Changes to a nanobody against a CHC2-type zinc finger protein

The target was a zinc finger CHC2-type domain-containing protein from Betaproteobacteria.

Target sequence: MRTLVPGRHGLDRFDRARLPDPLTYYAAELERLRPTGNSGRHASARCPFHDDTHPSLTVNLETGAFRCHVPECGAHGRGVLDFHMARYGLGFVAAAKELGAWRTTP

Starting nanobody, numbered sequentially along the chain: EVQLVESGGGLVQPGGSLTLSCAASGFTFSDYDMAWYRQAPGKKRELVAYIDDEGGTLYMKSVKGRFTISRDNAKNSVYLQMNSLRAEDTAVYYCAAKLYDSTIPYWGQGTLVTVSS

In silico complex, binder last:
């Protein structure tokens, strides 16, 4: 029964399709972005989650998944939204709004 | 001062080709990554192609195999060879350089590519 929750203000405002493309996002957010492997699907970069002087972060440019390979850091996530939340200390709604993935109702 | 000047845009038919050029000045070109972005009306600016300081390249999925980014460090220039152009490639194309930590990249004013029959 929906009578207690207005539909136009619900948490269904998130639109995954509006998330930025992972390549566009990570090229802007990461230092020392470098192709890895032979398919162009992955890249390495300097990890922003610890004091990293060598590229230790791997990102998937199709899904946005990321992982730091330094055990003491261990930062990881499944997409650009997870990355944005972790990097800037934001909750889901705030990160979705910053990434343009939160629809405003007409 | 940092300058990025794009050229080579124009009107082409679908299936046609264009080469975009970007002349850079005001920084040590060979030490930095370069990119081409594009923005169509009503759409977000998106990265089209990226080239690192050692020549490694990344492409957006829809242009891979059709577009080639290259750089000439002696001429402080980056290029985008665009083949098999489609109507959806119509956009303003921007050259960009990532010069400092997490600051927003420098851009040129852009060059318009229109793919239309």
């Amino acid at each position: 029964m929906r009578t207690l929750v207005p539909g136009r203000h619900g948490l269904d405002r998130f639109d995954r399709a509006r998330l930025p493309d992972p390549l566009t996002y990570y090229a802007a957010e990461l230092e020392r972005l470098r192709p890895t492997g032979n398919s162009g699907r992955h890249a390495s970069a300097r990890c922003p989650f610890h004091d990293d002087t060598h590229p230790s972060l791997t990102v998937n440019l199709e899904t946005g998944a990321f992982r730091c390979h330094v055990p003491e850091c261990g930062a990881h996530g499944r997409g650009v939204l997870d990355f944005h939340m972790a990097r800037y200390g934001l909750g889901f709604v705030a990160a979705a709004k910053e990434l343009g993935a939160w629809r405003t109702t007409p | 001062e940092v300058q990025l000047v794009e050229s080579g845009g124009g009107l082409v038919q679908p299936g046609g080709s264009l080469t975009l050029s970007c002349a850079a000045s005001g920084f040590t070109f060979s030490d930095y990554d370069m990119a081409w972005y594009r923005q169509a009306p009503g759409k977000k600016r998106e990265l089209v192609a990226y080239i690192d300081d050692e020549g490694g390249t990344l492409y957006m999925k829809s242009v891979k195999g059709r577009f080639t980014i290259s750089r000439d460090n002696a001429k402080n220039s980056v290029y985008l060879q665009m083949n098999s152009l489609r109507a959806e490639d119509t956009a303003v194309y921007y050259c960009a350089a990532k010069l400092y930590d997490s600051t927003i990249p420098y851009w040129g004013q852009g060059t318009l590519v229109t793919v239309s029959s």

Every structure and binding outcome here came from prediction, with nothing measured.

Step 1 made K98I and D101K in the binder's CDR3 and scored far below the starting design, which remained the incumbent. Lys98 had hydrogen-bonded to the backbone of target Ala27 and Leu30, whereas isoleucine, with no side-chain donor, found no lasting contact. Position 101 only grazed target Glu31 before and after. The lost hydrogen bonds were the likelier cause, though the changes were not separated.

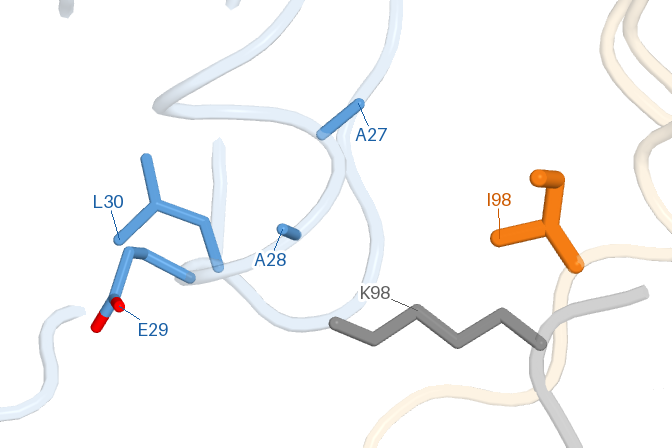
K98I is shown near target Ala27 to Leu30, with the old side chain gray, the new one orange and target residues blue. These views use one predicted model apiece and draw its polar contacts as dashes; some don't hold up in repeat predictions, and the text doesn't count them.

Step 2 combined D53T in CDR2 with Y100L in CDR3 and was expected to enhance affinity. Thr53 gave up the aspartate's salt bridges with target Arg32 and Arg34. Where Tyr100 had made no stable contact, Leu100 lay against Arg32 and shared a backbone hydrogen bond with it. Binder Asp101 also gained a salt bridge with Arg32, and binder Thr103 settled against target Glu29. A better-seated CDR3 may have outweighed the losses, and both changes were kept.

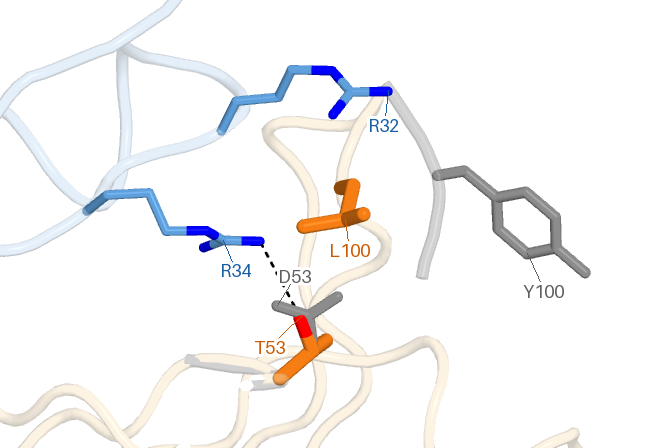
Y100L and D53T are shown with target Arg32 and Arg34, the old binder overlaid on the new pose.

Step 3, D52F and T53D in CDR2, scored far below the incumbent. Asp52 had formed a salt bridge with target Arg34, which phenylalanine could not supply. The variant had no reliable predicted placement, however, so there were no new contacts to show which change was responsible.

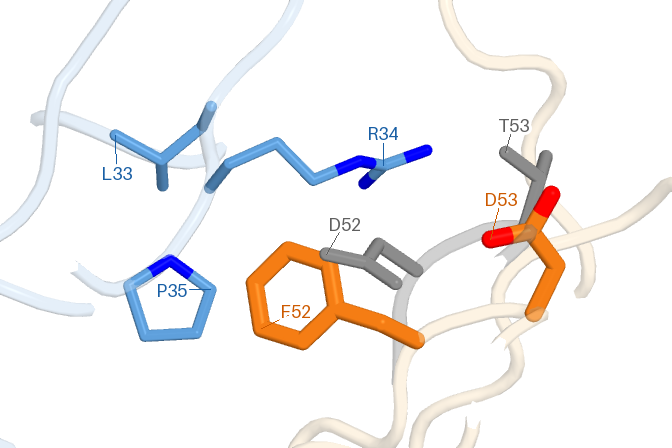
D52F and T53D are shown beside target Leu33, Arg34 and Pro35.

Step 4 introduced P105F in CDR3, scored above the incumbent and was carried forward. Pro105 had not consistently reached the target, but the phenyl ring rested on Ala27 and Ala28 in a target helix. Binder Tyr50 also regained its packing against Ala27. The small alanine side chains probably offered a shallow, nonpolar surface that a ring could cover.

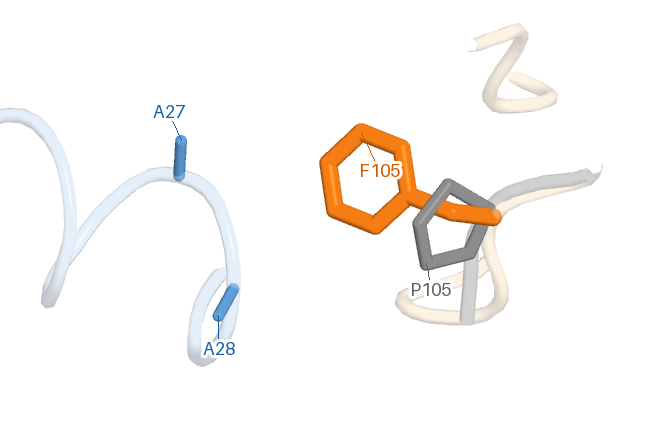
P105F is shown with target Ala27 and Ala28.

In step 5, Y50N in CDR2 and D101N in CDR3 were expected to reduce affinity sharply. Asn50 lost the tyrosine's packing against target Ala27 and Leu33. Asn101 removed a like-charge pairing with target Glu31 and made a backbone hydrogen bond there, but surrendered the salt bridges with target Arg32 and Arg46. Binder Leu100 and Thr103 lost packing too. Either change could have caused the drop.

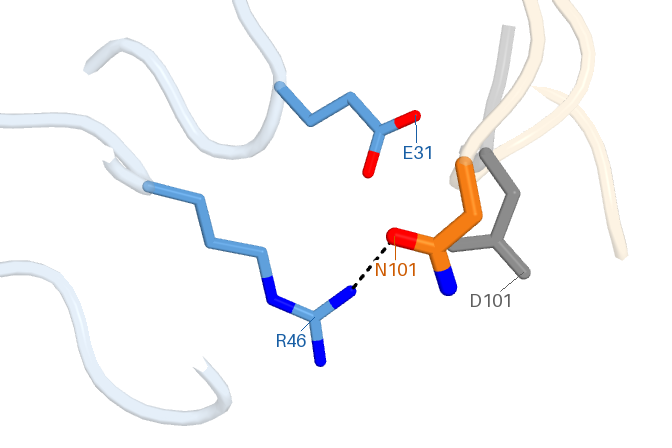
D101N is shown with target Glu31 and Arg46, the old binder overlaid on the new pose.

Step 6 paired G56A in CDR2 with S102D in CDR3 and scored well below the incumbent. Ala56 pressed against target Pro35, which glycine had only brushed. Asp102 lost the serine's faint contact with target Leu30 and Glu31, and binder Thr103 came away from target Glu29 and Leu30. An extra negative charge near those glutamates may have displaced CDR3, although the alanine could also have contributed.

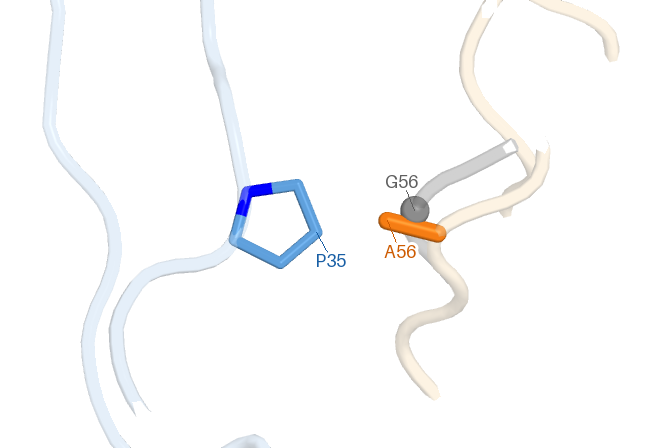
G56A is shown beside target Pro35.

With L58R in CDR2 and D101Y in CDR3, step 7 scored far below the incumbent. No dependable complex was predicted. Leu58 had occupied a hydrophobic patch formed by target Leu23, Leu33, Pro35 and Leu61, presumably a poor site for a charged arginine. Tyrosine also lacked the charge behind Asp101's salt bridges, so both changes were suspect.

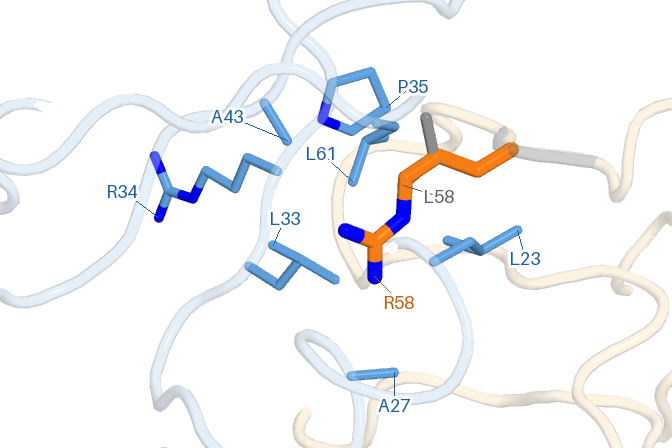
L58R is shown near target Leu23, Leu33, Pro35 and Leu61, the variant overlaid on the earlier pose.

Step 8, S102T in CDR3, scored about level with the incumbent and was not adopted. Like serine, threonine only skimmed target Leu30 and Glu31, as suited a conservative swap at a peripheral position. Binder Asp101 gained packing against target Arg32, while binder Leu100 lost its backbone hydrogen bond to that residue.

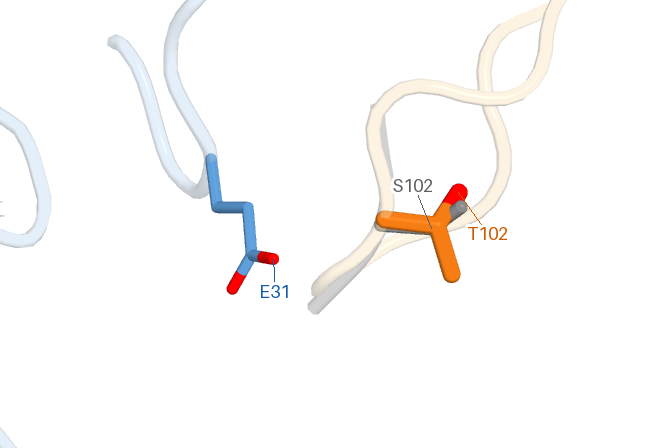
S102T is shown beside target Glu31.

Step 9 made D52N in CDR2 and D101P in CDR3 and was expected to reduce affinity greatly. Asp52 by now sat only loosely against target Leu33, Arg34 and Pro35, and asparagine did the same. Pro101 lost the salt bridges with target Arg32 and Arg46, and binder Leu100 let go of Arg32. This pointed toward the proline, which removed a charge and may have distorted the loop.

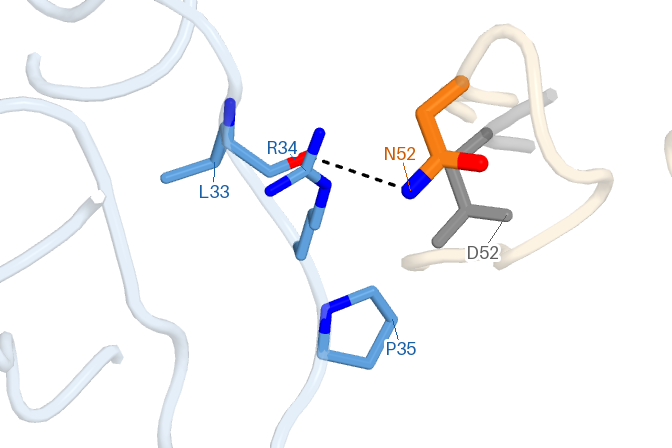
D52N is shown with target Leu33, Arg34 and Pro35.

E54F and G56W, both in CDR2, made up step 10 and scored far below the incumbent. Position 54 stayed in marginal contact with target Arg34, while Trp56 gained packing against target Pro35. These contacts did not explain the drop.

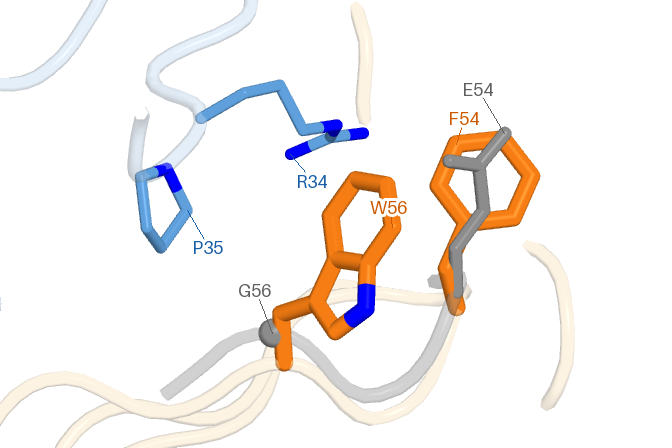
G56W and E54F are shown near target Arg34 and Pro35.

Step 11 put K98V and D101R into CDR3 and was expected to reduce affinity substantially. The binder could not be placed with confidence. Valine could not reproduce the lysine's hydrogen bonds to the target backbone, and Arg101 brought a positive charge to a position that had faced target Arg32 and Arg46. Either might have unsettled the complex.

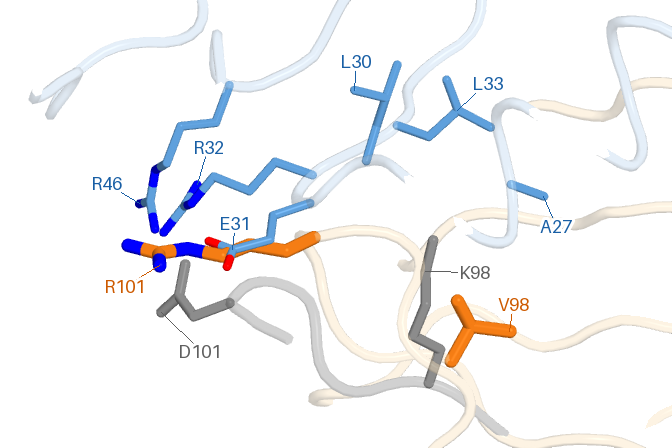
D101R and K98V are shown near target Ala27, Leu30, Arg32 and Arg46, the variant overlaid on the earlier pose.

Step 12, D52E and E54L in CDR2, left predicted affinity essentially unchanged, and the incumbent stood. The longer Glu52 reached target Arg34 to pack against it and form a salt bridge, while Leu54 lost the glutamate's slight contact with it. The effects may have cancelled, or the new salt bridge may have been worth little.

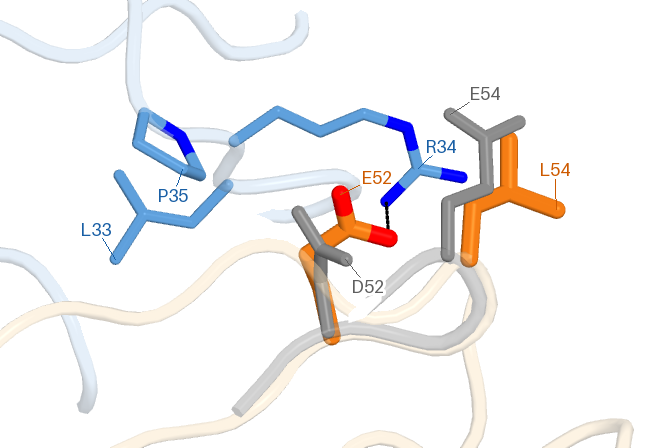
D52E and E54L are shown with target Leu33, Arg34 and Pro35.

Step 13 tried D52F alone, and it scored far below the incumbent. The ring packed against target Arg34 and Pro35, which aspartate had hardly touched. However, binder Leu58 lost its hold on target Leu33 and Pro35, and framework Lys64 lost its hydrogen bond to the backbone of target Ser39. The bulky ring appeared to gain its contacts at the expense of more useful ones.

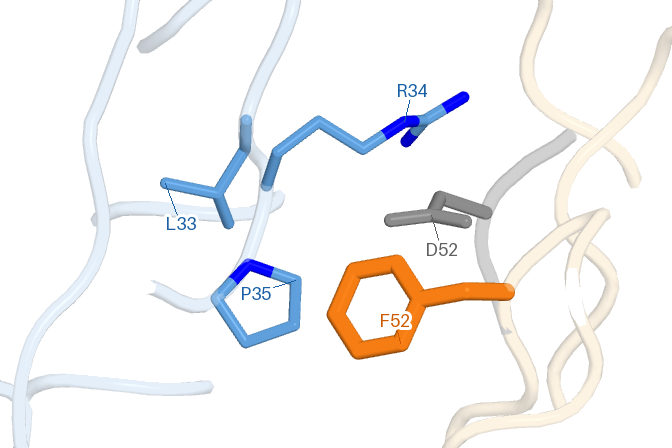
D52F is shown beside target Leu33, Arg34 and Pro35.

In step 14, D52F together with the CDR3 reversion L100Y also scored well below the incumbent. Tyr100 kept the leucine's contacts with target Arg32 and added packing against target Arg34, and Phe52 lay along target Leu33 to Pro35. Binder Leu58 and Lys64 suffered the same losses as in step 13, suggesting that tyrosine could not offset the phenylalanine.

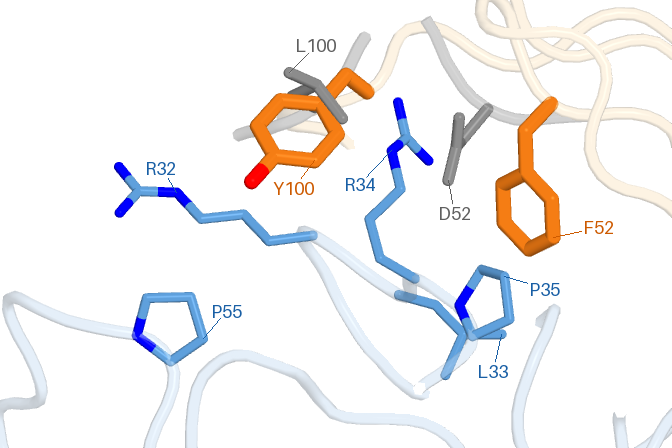
L100Y and D52F are shown near target Arg32 to Pro35.

Step 15, G56Y in CDR2, was expected to reduce affinity by a wide margin. Tyrosine turned a glancing contact with target Pro35 into packing, but binder Leu58 lost target Leu33. With the alanine and tryptophan variants, this suggested that the loop needed glycine's small size or backbone freedom more than extra contact with Pro35.

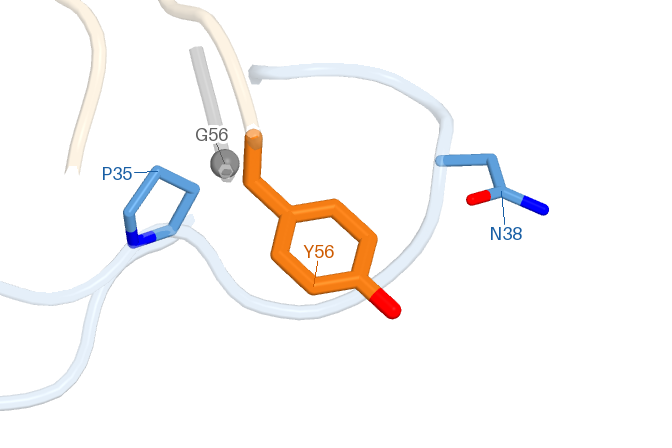
G56Y is shown with target Pro35 and Asn38.

Step 16 brought D52T in CDR2 and T103R in CDR3, scored above the incumbent and replaced it. Thr52 packed against target Arg34 without dislodging binder Leu58. Thr103 had rested on target Glu29 and Leu30; Arg103 kept the Glu29 packing and added a salt bridge with it, plus a hydrogen bond to target Tyr88. These gains apparently outweighed the nearby positive charge of target Arg87 and the loss of binder Leu100's contacts with target Arg32. Neither change was tested alone.

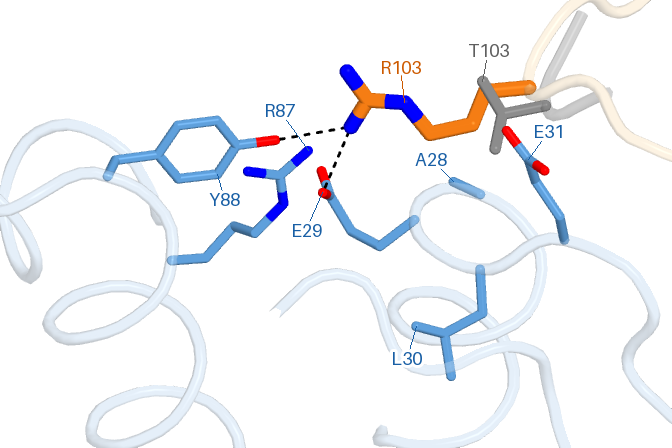
T103R is shown near target Glu29, Leu30, Arg87 and Tyr88.

Step 17 made K98F in CDR3 and scored far below the incumbent. The prediction gave no trustworthy arrangement of the complex. Here the change at position 98 stood alone, supporting the inference that the lysine's hydrogen bonds to target Ala27 and Leu30 anchored the binder, though the ring's bulk may also have mattered.

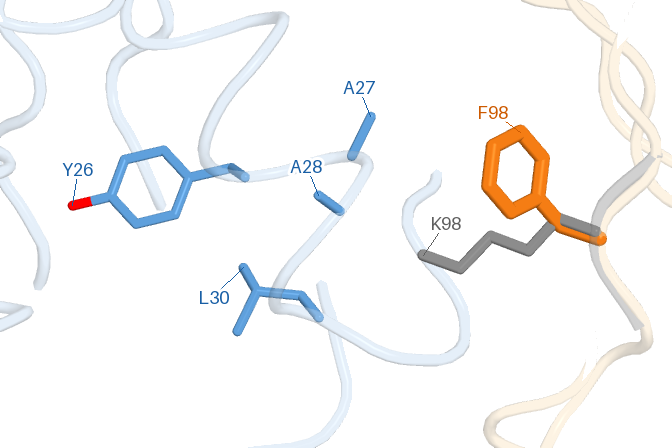
K98F is shown near target Tyr26, Ala27, Ala28 and Leu30, the variant overlaid on the earlier pose.

The best design was the incumbent from step 16, carrying D52T, D53T, Y100L, T103R and P105F. It scored far above the starting nanobody, and its interface was predicted with confidence.

Final sequence: EVQLVESGGGLVQPGGSLTLSCAASGFTFSDYDMAWYRQAPGKKRELVAYITTEGGTLYMKSVKGRFTISRDNAKNSVYLQMNSLRAEDTAVYYCAAKLLDSRIFYWGQGTLVTVSS

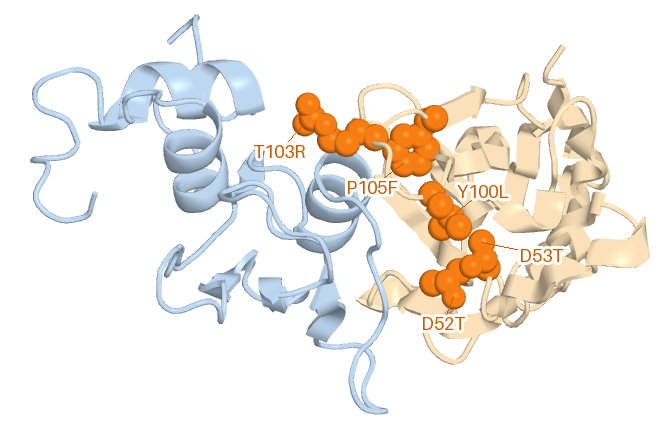
The final complex is shown with the target pale blue, the binder pale orange and side chains that differ from the start as orange spheres.

The predictions favored a binder that covered the target's nonpolar surface with hydrophobic side chains. Binder Leu58 sat on target Leu23, Leu33, Pro35 and Leu61, binder Tyr50 on target Ala27, and binder Phe105, the only improvement isolated as a single change, on target Ala27 and Ala28. Framework Lys44, Leu47 and Lys64 added hydrogen bonds but were never varied.

They also favored polar groups matched to their partners: lysine at binder position 98 for the backbone of target Ala27 and Leu30, aspartate at 101 for target Arg32 and Arg46, and arginine at 103 for target Glu29 and Tyr88. In the final design, binder Asp33 and Glu54 paired with target Arg34, and the compact Thr52 fitted alongside.

The predictions disfavored phenylalanine at binder position 52 and every variant that replaced Gly56 or Lys98. Variants replacing Tyr50, Leu58 or Asp101 also scored far lower, although each carried a second change. Added packing in CDR2 was not favored when it loosened the contacts of Leu58.